Interviewer: The target is an arrestin-like N-terminal domain-containing protein from Archaea, possibly just one domain of it.

Target sequence: MSPSVGQSYIPNPLSFFKKKQIDVKLQKYSYTPGEIIKGTVELKLKRPVQAKKLSVALIGRRIVHQGNIAVGPIRVGNQGQQTQVYTIYHFEIPLDEEAVYYHELYPFDIQIPPDILQSAQQNFNTTLTGLGKTITEIAQVMNQLSTAGSRVEWSVEARLNIPLKIDIINSQKIVLSEQK

Starting antibody Fv, numbered sequentially along each chain: VH: EVQLQESGPSLVKPSQTLSLTCSVTGDSITSGSWSWIRKFPGNKLEYMGYIIASGSTYYHPSLKSRISITRDTSKNQHYLQLSSVTTEDTATYYCANNKLRYWGEGTLVTVSA VL: DIVLTQSPATLSVTPGDSVSLSCRASQSVEEWLHWYQQKSHESPRLLIKYAKFLLSGIPSRFSGSGSGTDFTLSINSVETEDFGMYFCQQSVNDLYTFGGGTKLEIK

Here is the predicted structure of the unmutated complex.
Amino acid sequence: MSPSVGQSYIPNPLSFFKKKQIDVKLQKYSYTPGEIIKGTVELKLKRPVQAKKLSVALIGRRIVHQGNIAVGPIRVGNQGQQTQVYTIYHFEIPLDEEAVYYHELYPFDIQIPPDILQSAQQNFNTTLTGLGKTITEIAQVMNQLSTAGSRVEWSVEARLNIPLKIDIINSQKIVLSEQK
Amino acid sequence: EVQLQESGPSLVKPSQTLSLTCSVTGDSITSGSWSWIRKFPGNKLEYMGYIIASGSTYYHPSLKSRISITRDTSKNQHYLQLSSVTTEDTATYYCANNKLRYWGEGTLVTVSA
Amino acid sequence: DIVLTQSPATLSVTPGDSVSLSCRASQSVEEWLHWYQQKSHESPRLLIKYAKFLLSGIPSRFSGSGSGTDFTLSINSVETEDFGMYFCQQSVNDLYTFGGGTKLEIK
């Protein structure tokens, strides 16, 4: 059954003080697996832009703040301030096609899979396997990360893909956890 | 270039279901949102509803009990169904992308006994 | 529903005249107001987005103004190709509504 009532976009008062060419507005910012993220991408470009597509994505990133953890193919060394970022989940929905873009509103929803956290862990394990880690070594890395200040950051990111130029991007951080 | 073409019966009897097809070429219907609009005799336009990339649909409240928008991504088509029609549903029906940048040519549907 | 009232219902003019078409909203639509042209036997054509921004390929004799509830489409020096119907449309939310239209016709 499709939703029977459209969602109105009410401008966020903070947008008055912060001019962004692309913005992601969500109904809420905390979720559990299985929920639906409902939101709107607001596009307010300074001038018309020829672009290949506009998309929105749910992205999970593991952030590692430890310089001596050998997650990559070459150990990162003794630089204790190093930050390594691994994309462990990415699901993209195209919102619009190749066109000249200027000002537009794009409603969207993203179904969060009930097993998203397990899938993200499996994706990270696959990344570690691709870097040559064995099952035992993956277990060791995961134990080190749990004690060494790694975290997973979830976001909803909008991207206007502009060939031969820098894409216009913005994202909205969300909290995704198993418990409400 | 994106092109849209409406098709379906031009005559529907009262109480029946009006069914129309929008065929899209030049882009995938999973790449964005797609709308139905109708124009009554007398030039009044009514935005009927739309389907977004995820397959979720949004309908005008006055039509909510009677309207259904669906799609078949393998055929690159989306569909309008309007049940329990009356002569007041006589109109030219357009499909369009949700930004109303591209419109079909429109198809006149007459509801009469 | 947000009602858009267009006036006048009909404008009869000679090519070369300048005209203004009005669209009034029953409540504020901010700047989320758009203008369309529809010529006989054609589909609607988008002219202006967000009250004042002309789309590419639209002649500069077209302009739009207003915000909130009162909006104007202006045509400087009407040409014969400009005759037809003009509609306003709001998108402040996804329950889009259209005005009743203004017919621009040759006198």

Designer: The structures and all effects on binding are computed estimates, and none has been tested by experiment.

Interviewer: The first step is H:Y59R, in CDR-H2. What happens?

Designer: The modelled interface deteriorates. H:Tyr59 has no consistent contact with the target, and with arginine there the complex can no longer be modelled with confidence. No lost contact accounts for that, and the change is dropped.

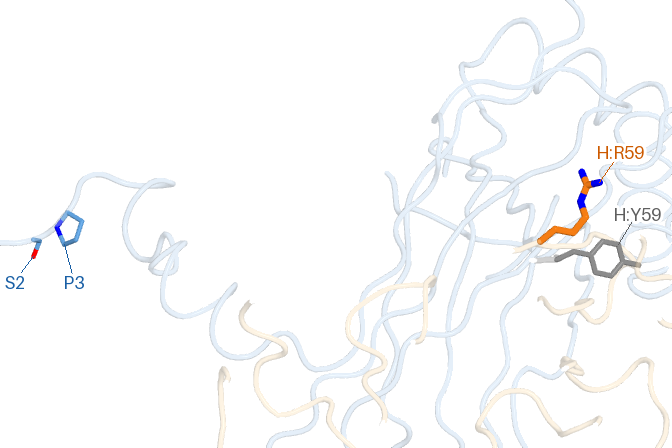
H:Y59R near target Ser2 and Pro3, with the old side chain in gray, the new one in orange and target residues in blue. Only one of the repeated predictions is pictured each time, with dashes for its possible hydrogen bonds; a bond that most other predictions lack is treated as absent in the text.

Interviewer: What about H:W34Y in CDR-H1 together with L:E30D in CDR-L1?

Designer: The pair is predicted to stabilize the complex. Neither position steadily touches the target, before or after. Elsewhere, though, H:Lys99 gains a salt bridge to target Glu104, and L:Phe53 comes to rest against target Val100. The smaller side chains may let the loops settle differently, but I can't say which change matters. Both are carried forward into the best design so far.

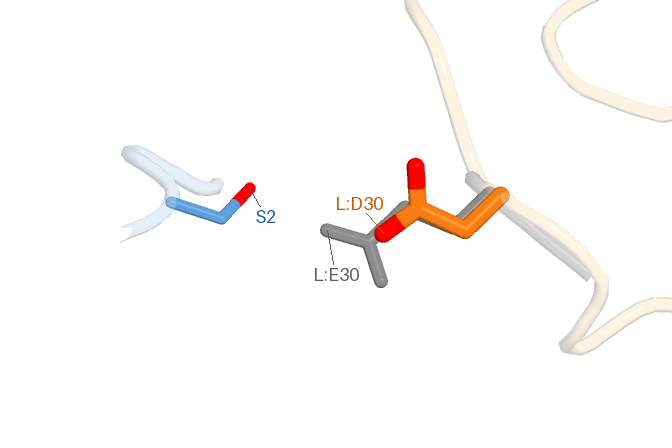
L:E30D near target Ser2, with the old binder superimposed on the new pose.

Interviewer: How does H:T30D/Y102E fare?

Designer: The modelled interface deteriorates sharply, and no reliable pose emerges. H:Thr30, in CDR-H1, only grazes target Pro94, but H:Tyr102, in CDR-H3, lies against target Glu97 and hydrogen-bonds to it. Glutamate would replace that partner with a like charge, and the new aspartate adds another negative charge facing an acidic surface. Repulsion is a plausible cause, though the two changes aren't separated. Neither stays.

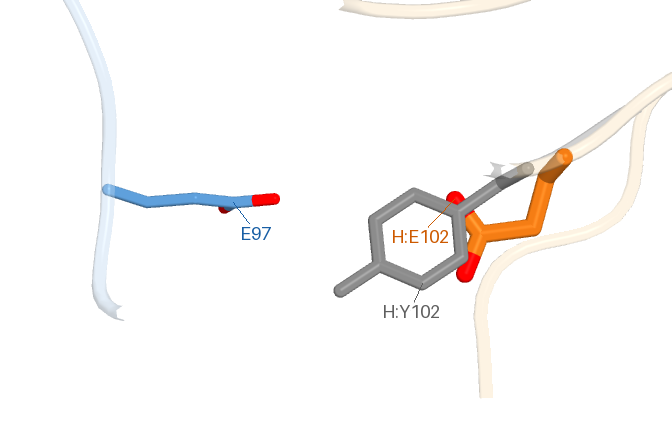
H:Y102E beside target Glu97.

Interviewer: And H:Y58N in CDR-H2, combined with L:L55M in CDR-L2?

Designer: Here the modelled interface improves. H:Tyr58 just brushes target Pro107, the asparagine makes no lasting contact, and L:55 has none as either leucine or methionine. The one gain is elsewhere, where L:Trp32 now leans on target Lys44. The effect seems indirect, and the contacts say little about its source. This pair joins the best design so far.

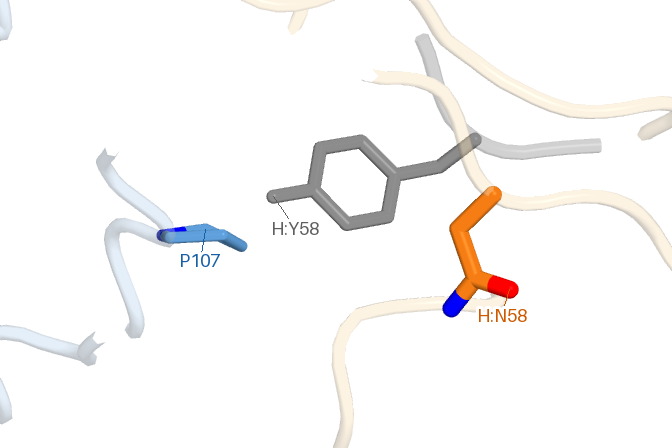
H:Y58N near target Pro107.

Interviewer: Next comes H:S54Y with L:K49R. What is the result?

Designer: Together they are predicted to destabilize the complex. H:Ser54, in CDR-H2, sits against target Asp109 and hydrogen-bonds to it, whereas tyrosine gives that up and reaches target Phe91 and Ile93. At framework position L:49, arginine keeps the lysine's salt bridge to target Glu104. Meanwhile L:Tyr50 gains a hydrogen bond to the backbone of target Tyr102, and L:Trp32 loses touch with target Glu104. I suspect the new hydrophobic contacts don't repay the serine's lost bond, but arginine could contribute too. Both are discarded.

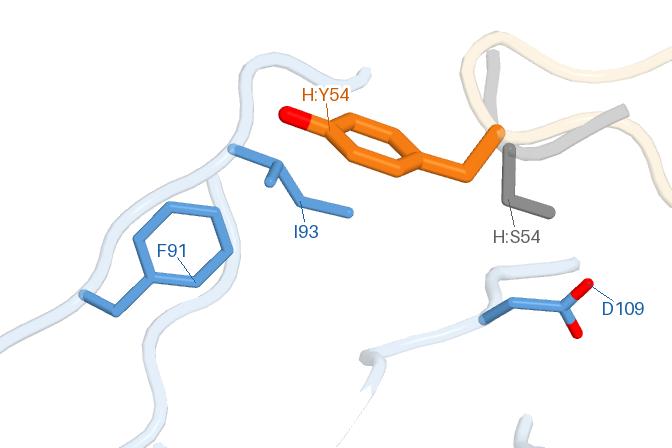
H:S54Y with target Phe91, Ile93 and Asp109.

Interviewer: What does H:K99V with L:W32N do?

Designer: It brings a large deterioration in the modelled interface. H:Lys99, in CDR-H3, lies along target Glu104 and Tyr106, forms a salt bridge with the former and hydrogen-bonds to the backbone of target Leu105. Valine, short and uncharged, only skims that area. In CDR-L1, L:Trp32 covers target Lys44 and His103 through Leu105, with a hydrogen bond to His103, while asparagine hardly reaches the histidine. L:Tyr50 also stops packing against target Glu104. With so much lost at once, I can't divide the cost between the changes, and neither is kept.

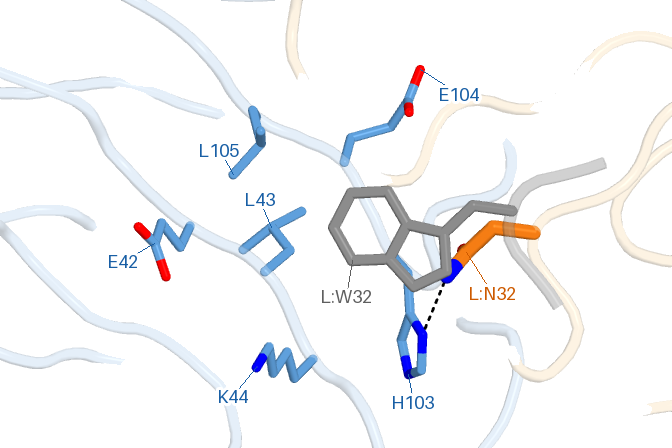
L:W32N among target Glu42, Leu43, Lys44, His103, Glu104 and Leu105.

Interviewer: How about L:K49I/S91D?

Designer: That is predicted to destabilize the complex severely, leaving no trustworthy pose. L:Lys49 forms a salt bridge with target Glu104, and L:Ser91, in CDR-L3, lightly touches the same glutamate. The pair removes a positive partner and puts a negative charge nearby, so an electrostatic mismatch is the likely explanation. The original residues remain.

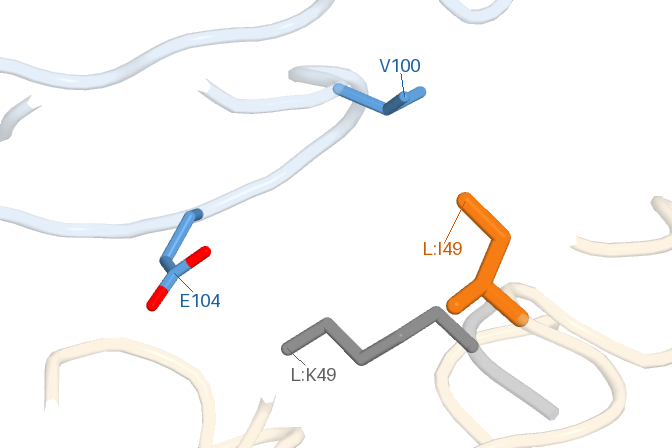
L:K49I with target Val100 and Glu104.

Interviewer: L:F53Y adds a hydroxyl in CDR-L2. What follows?

Designer: The modelled interface is about as good as before. L:Phe53 rests on target Pro48 and Tyr102, and tyrosine retains only the proline contact. Either ring seems to suit the proline, and the hydroxyl finds no hydrogen-bond partner on the target. Phenylalanine stays.

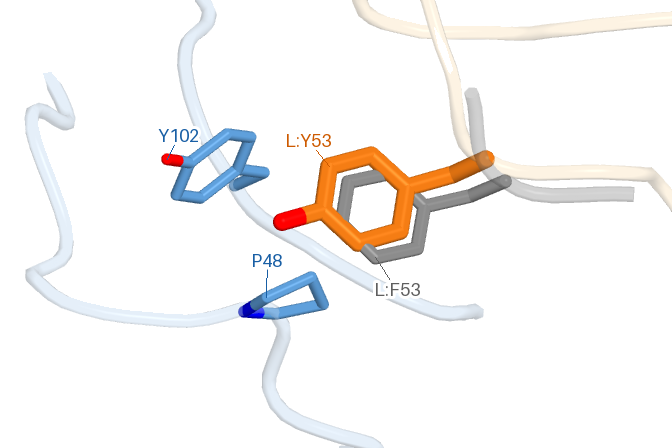
L:F53Y beside target Pro48 and Tyr102.

Interviewer: And H:Y50F/I52Y, both in CDR-H2?

Designer: A steep deterioration in the modelled interface, with no dependable pose. H:Tyr50 sits on target Pro107, and H:Ile52 fits against the target strand at Pro107, Phe108 and Asp109. A tyrosine ring may be too bulky for the isoleucine's place, or the hydroxyl of H:Tyr50 may matter. This step can't distinguish the two, and both changes are dropped.

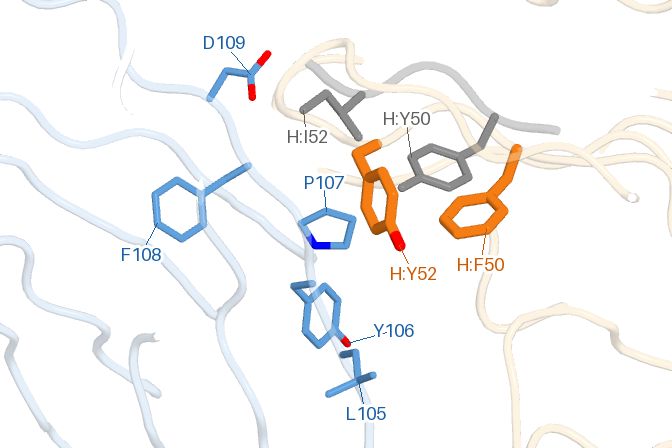
H:Y50F/I52Y along target Leu105 to Asp109.

Interviewer: What comes of L:E31I, in CDR-L1?

Designer: The change is predicted to destabilize the complex. L:Glu31 has only glancing contact with target Tyr102 and His103. Isoleucine packs against both, but neighbouring L:Trp32 loses its contact with target Leu105. Perhaps the branched side chain shifts the loop, or this edge prefers a polar residue. The glutamate is retained.

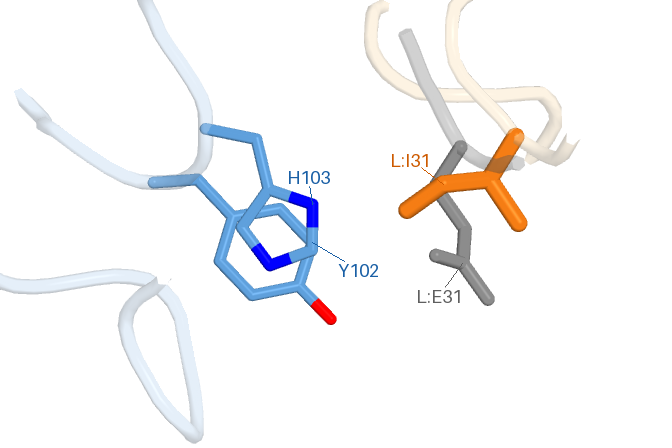
L:E31I next to target Tyr102 and His103.

Interviewer: What about H:I52V on its own?

Designer: The modelled interface deteriorates greatly, and the pose becomes uncertain. Valine is just one carbon smaller than the isoleucine that meets target Pro107, Phe108 and Asp109. Since this change comes alone, the sensitivity belongs to H:52. I infer that the site needs a close match in size and shape, which would also fit the earlier result involving tyrosine. Isoleucine stays.

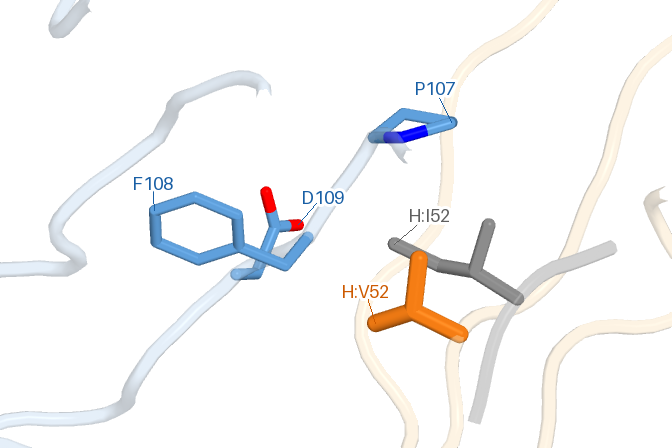
H:I52V against target Pro107, Phe108 and Asp109.

Interviewer: How does H:S56Q/R101Y turn out?

Designer: Strong destabilization of the complex is predicted, without a credible pose. H:Ser56, in CDR-H2, hydrogen-bonds to target Asp109, and H:Arg101, in CDR-H3, forms a salt bridge with target Asp96. Glutamine may be too long to reproduce the serine's bond, and tyrosine cannot supply the arginine's charge. Either could be responsible, and neither is carried forward.

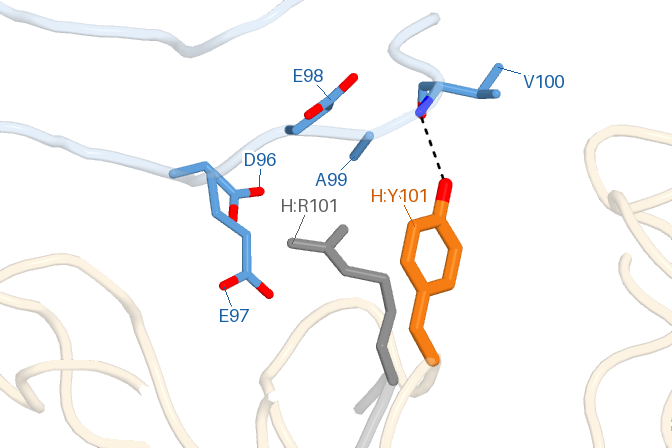
H:R101Y with target Asp96, Glu97, Glu98, Ala99 and Val100.

Interviewer: And L:W32L, in CDR-L1?

Designer: With leucine, the modelled interface improves. The tryptophan touches target Lys44, His103, Glu104 and Leu105 and hydrogen-bonds to His103. Leucine keeps only the packing against His103, and L:Tyr50 loses its own contact with that histidine. The contacts therefore don't explain the gain, though the large ring may be an awkward fit. This also suggests that the earlier loss with H:K99V and L:W32N owes more to removing the lysine, although asparagine is never tried alone. Leucine enters the best design so far.

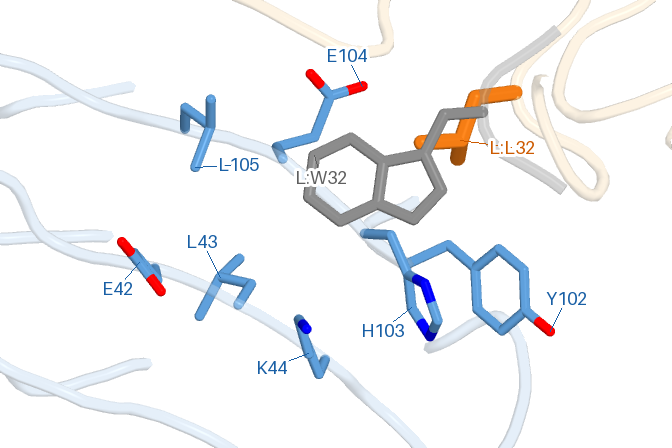
L:W32L among target Glu42 to Lys44 and Tyr102 to Leu105.

Interviewer: What is the effect of H:S56I?

Designer: It is predicted to destabilize the complex. The serine's hydrogen bond to target Asp109 disappears, and isoleucine makes only faint contact with that aspartate and target Lys38. H:Ile52 gains packing on target Pro107 and L:Leu32 on target Tyr102, while L:Tyr50 loses its packing on target Glu104. A small hydroxyl seems better suited to the carboxylate, consistent with the step involving glutamine. Serine is kept.

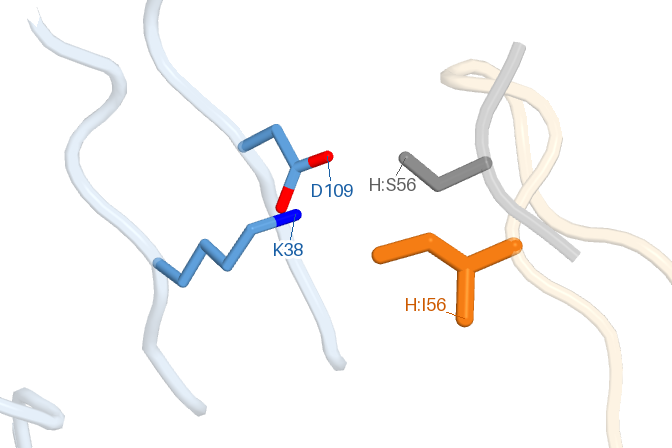
H:S56I near target Lys38 and Asp109.

Interviewer: What happens with H:A53M in CDR-H2 plus L:L32G?

Designer: The predicted stability of the complex is essentially unchanged. H:Ala53 has no regular contact, and methionine reaches target Pro94. Glycine gives up the leucine's contact with target His103, while L:Glu31 settles against target Tyr102. Gains and losses may cancel, or neither position may count for much. The pair isn't adopted.

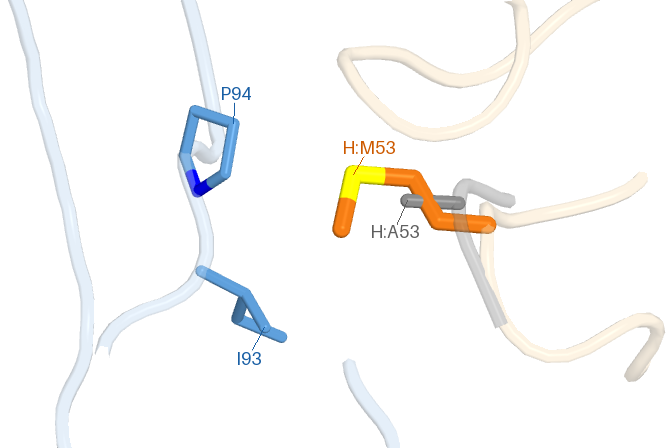
H:A53M beside target Ile93 and Pro94.

Interviewer: Which design is best overall?

Designer: The one carrying H:W34Y/Y58N and L:E30D/W32L/L55M. Its modelled interface is much better than the starting one, though predicted with only moderate confidence.

Final sequence: VH: EVQLQESGPSLVKPSQTLSLTCSVTGDSITSGSYSWIRKFPGNKLEYMGYIIASGSTNYHPSLKSRISITRDTSKNQHYLQLSSVTTEDTATYYCANNKLRYWGEGTLVTVSA VL: DIVLTQSPATLSVTPGDSVSLSCRASQSVDELLHWYQQKSHESPRLLIKYAKFLMSGIPSRFSGSGSGTDFTLSINSVETEDFGMYFCQQSVNDLYTFGGGTKLEIK

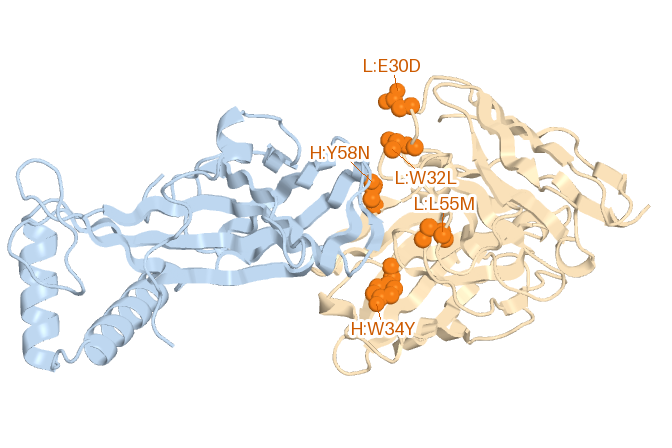
The final complex, with the target in pale blue, the binder in pale orange and side chains that differ from the start as orange spheres.

Interviewer: So what does this target want from a binder?

Designer: The predictions favor positive and hydrogen-bonding partners for its acidic residues. H:Lys99 and L:Lys49 pair with target Glu104, which L:Tyr50 also hydrogen-bonds to. H:Arg101 pairs with target Asp96 and Glu97, and H:Tyr102 bonds to Glu97. Small hydroxyls at H:Ser54 and H:Ser56 suit target Asp109. Much of that evidence comes from paired changes, so individual contributions are uncertain.

For packing, they favor isoleucine at H:52 against target Phe108, with H:Tyr50 on target Pro107, an aromatic ring at L:53 by target Pro48, and leucine over tryptophan at L:32 by target His103. They argue against removing the positive charges, adding acids near the target's glutamates, resizing H:Ile52 or replacing the serines with bulkier residues. Extra contacts alone don't ensure better predicted binding: the gains here come from the margins of the interface and from trimming a large side chain, with the polar core left in place.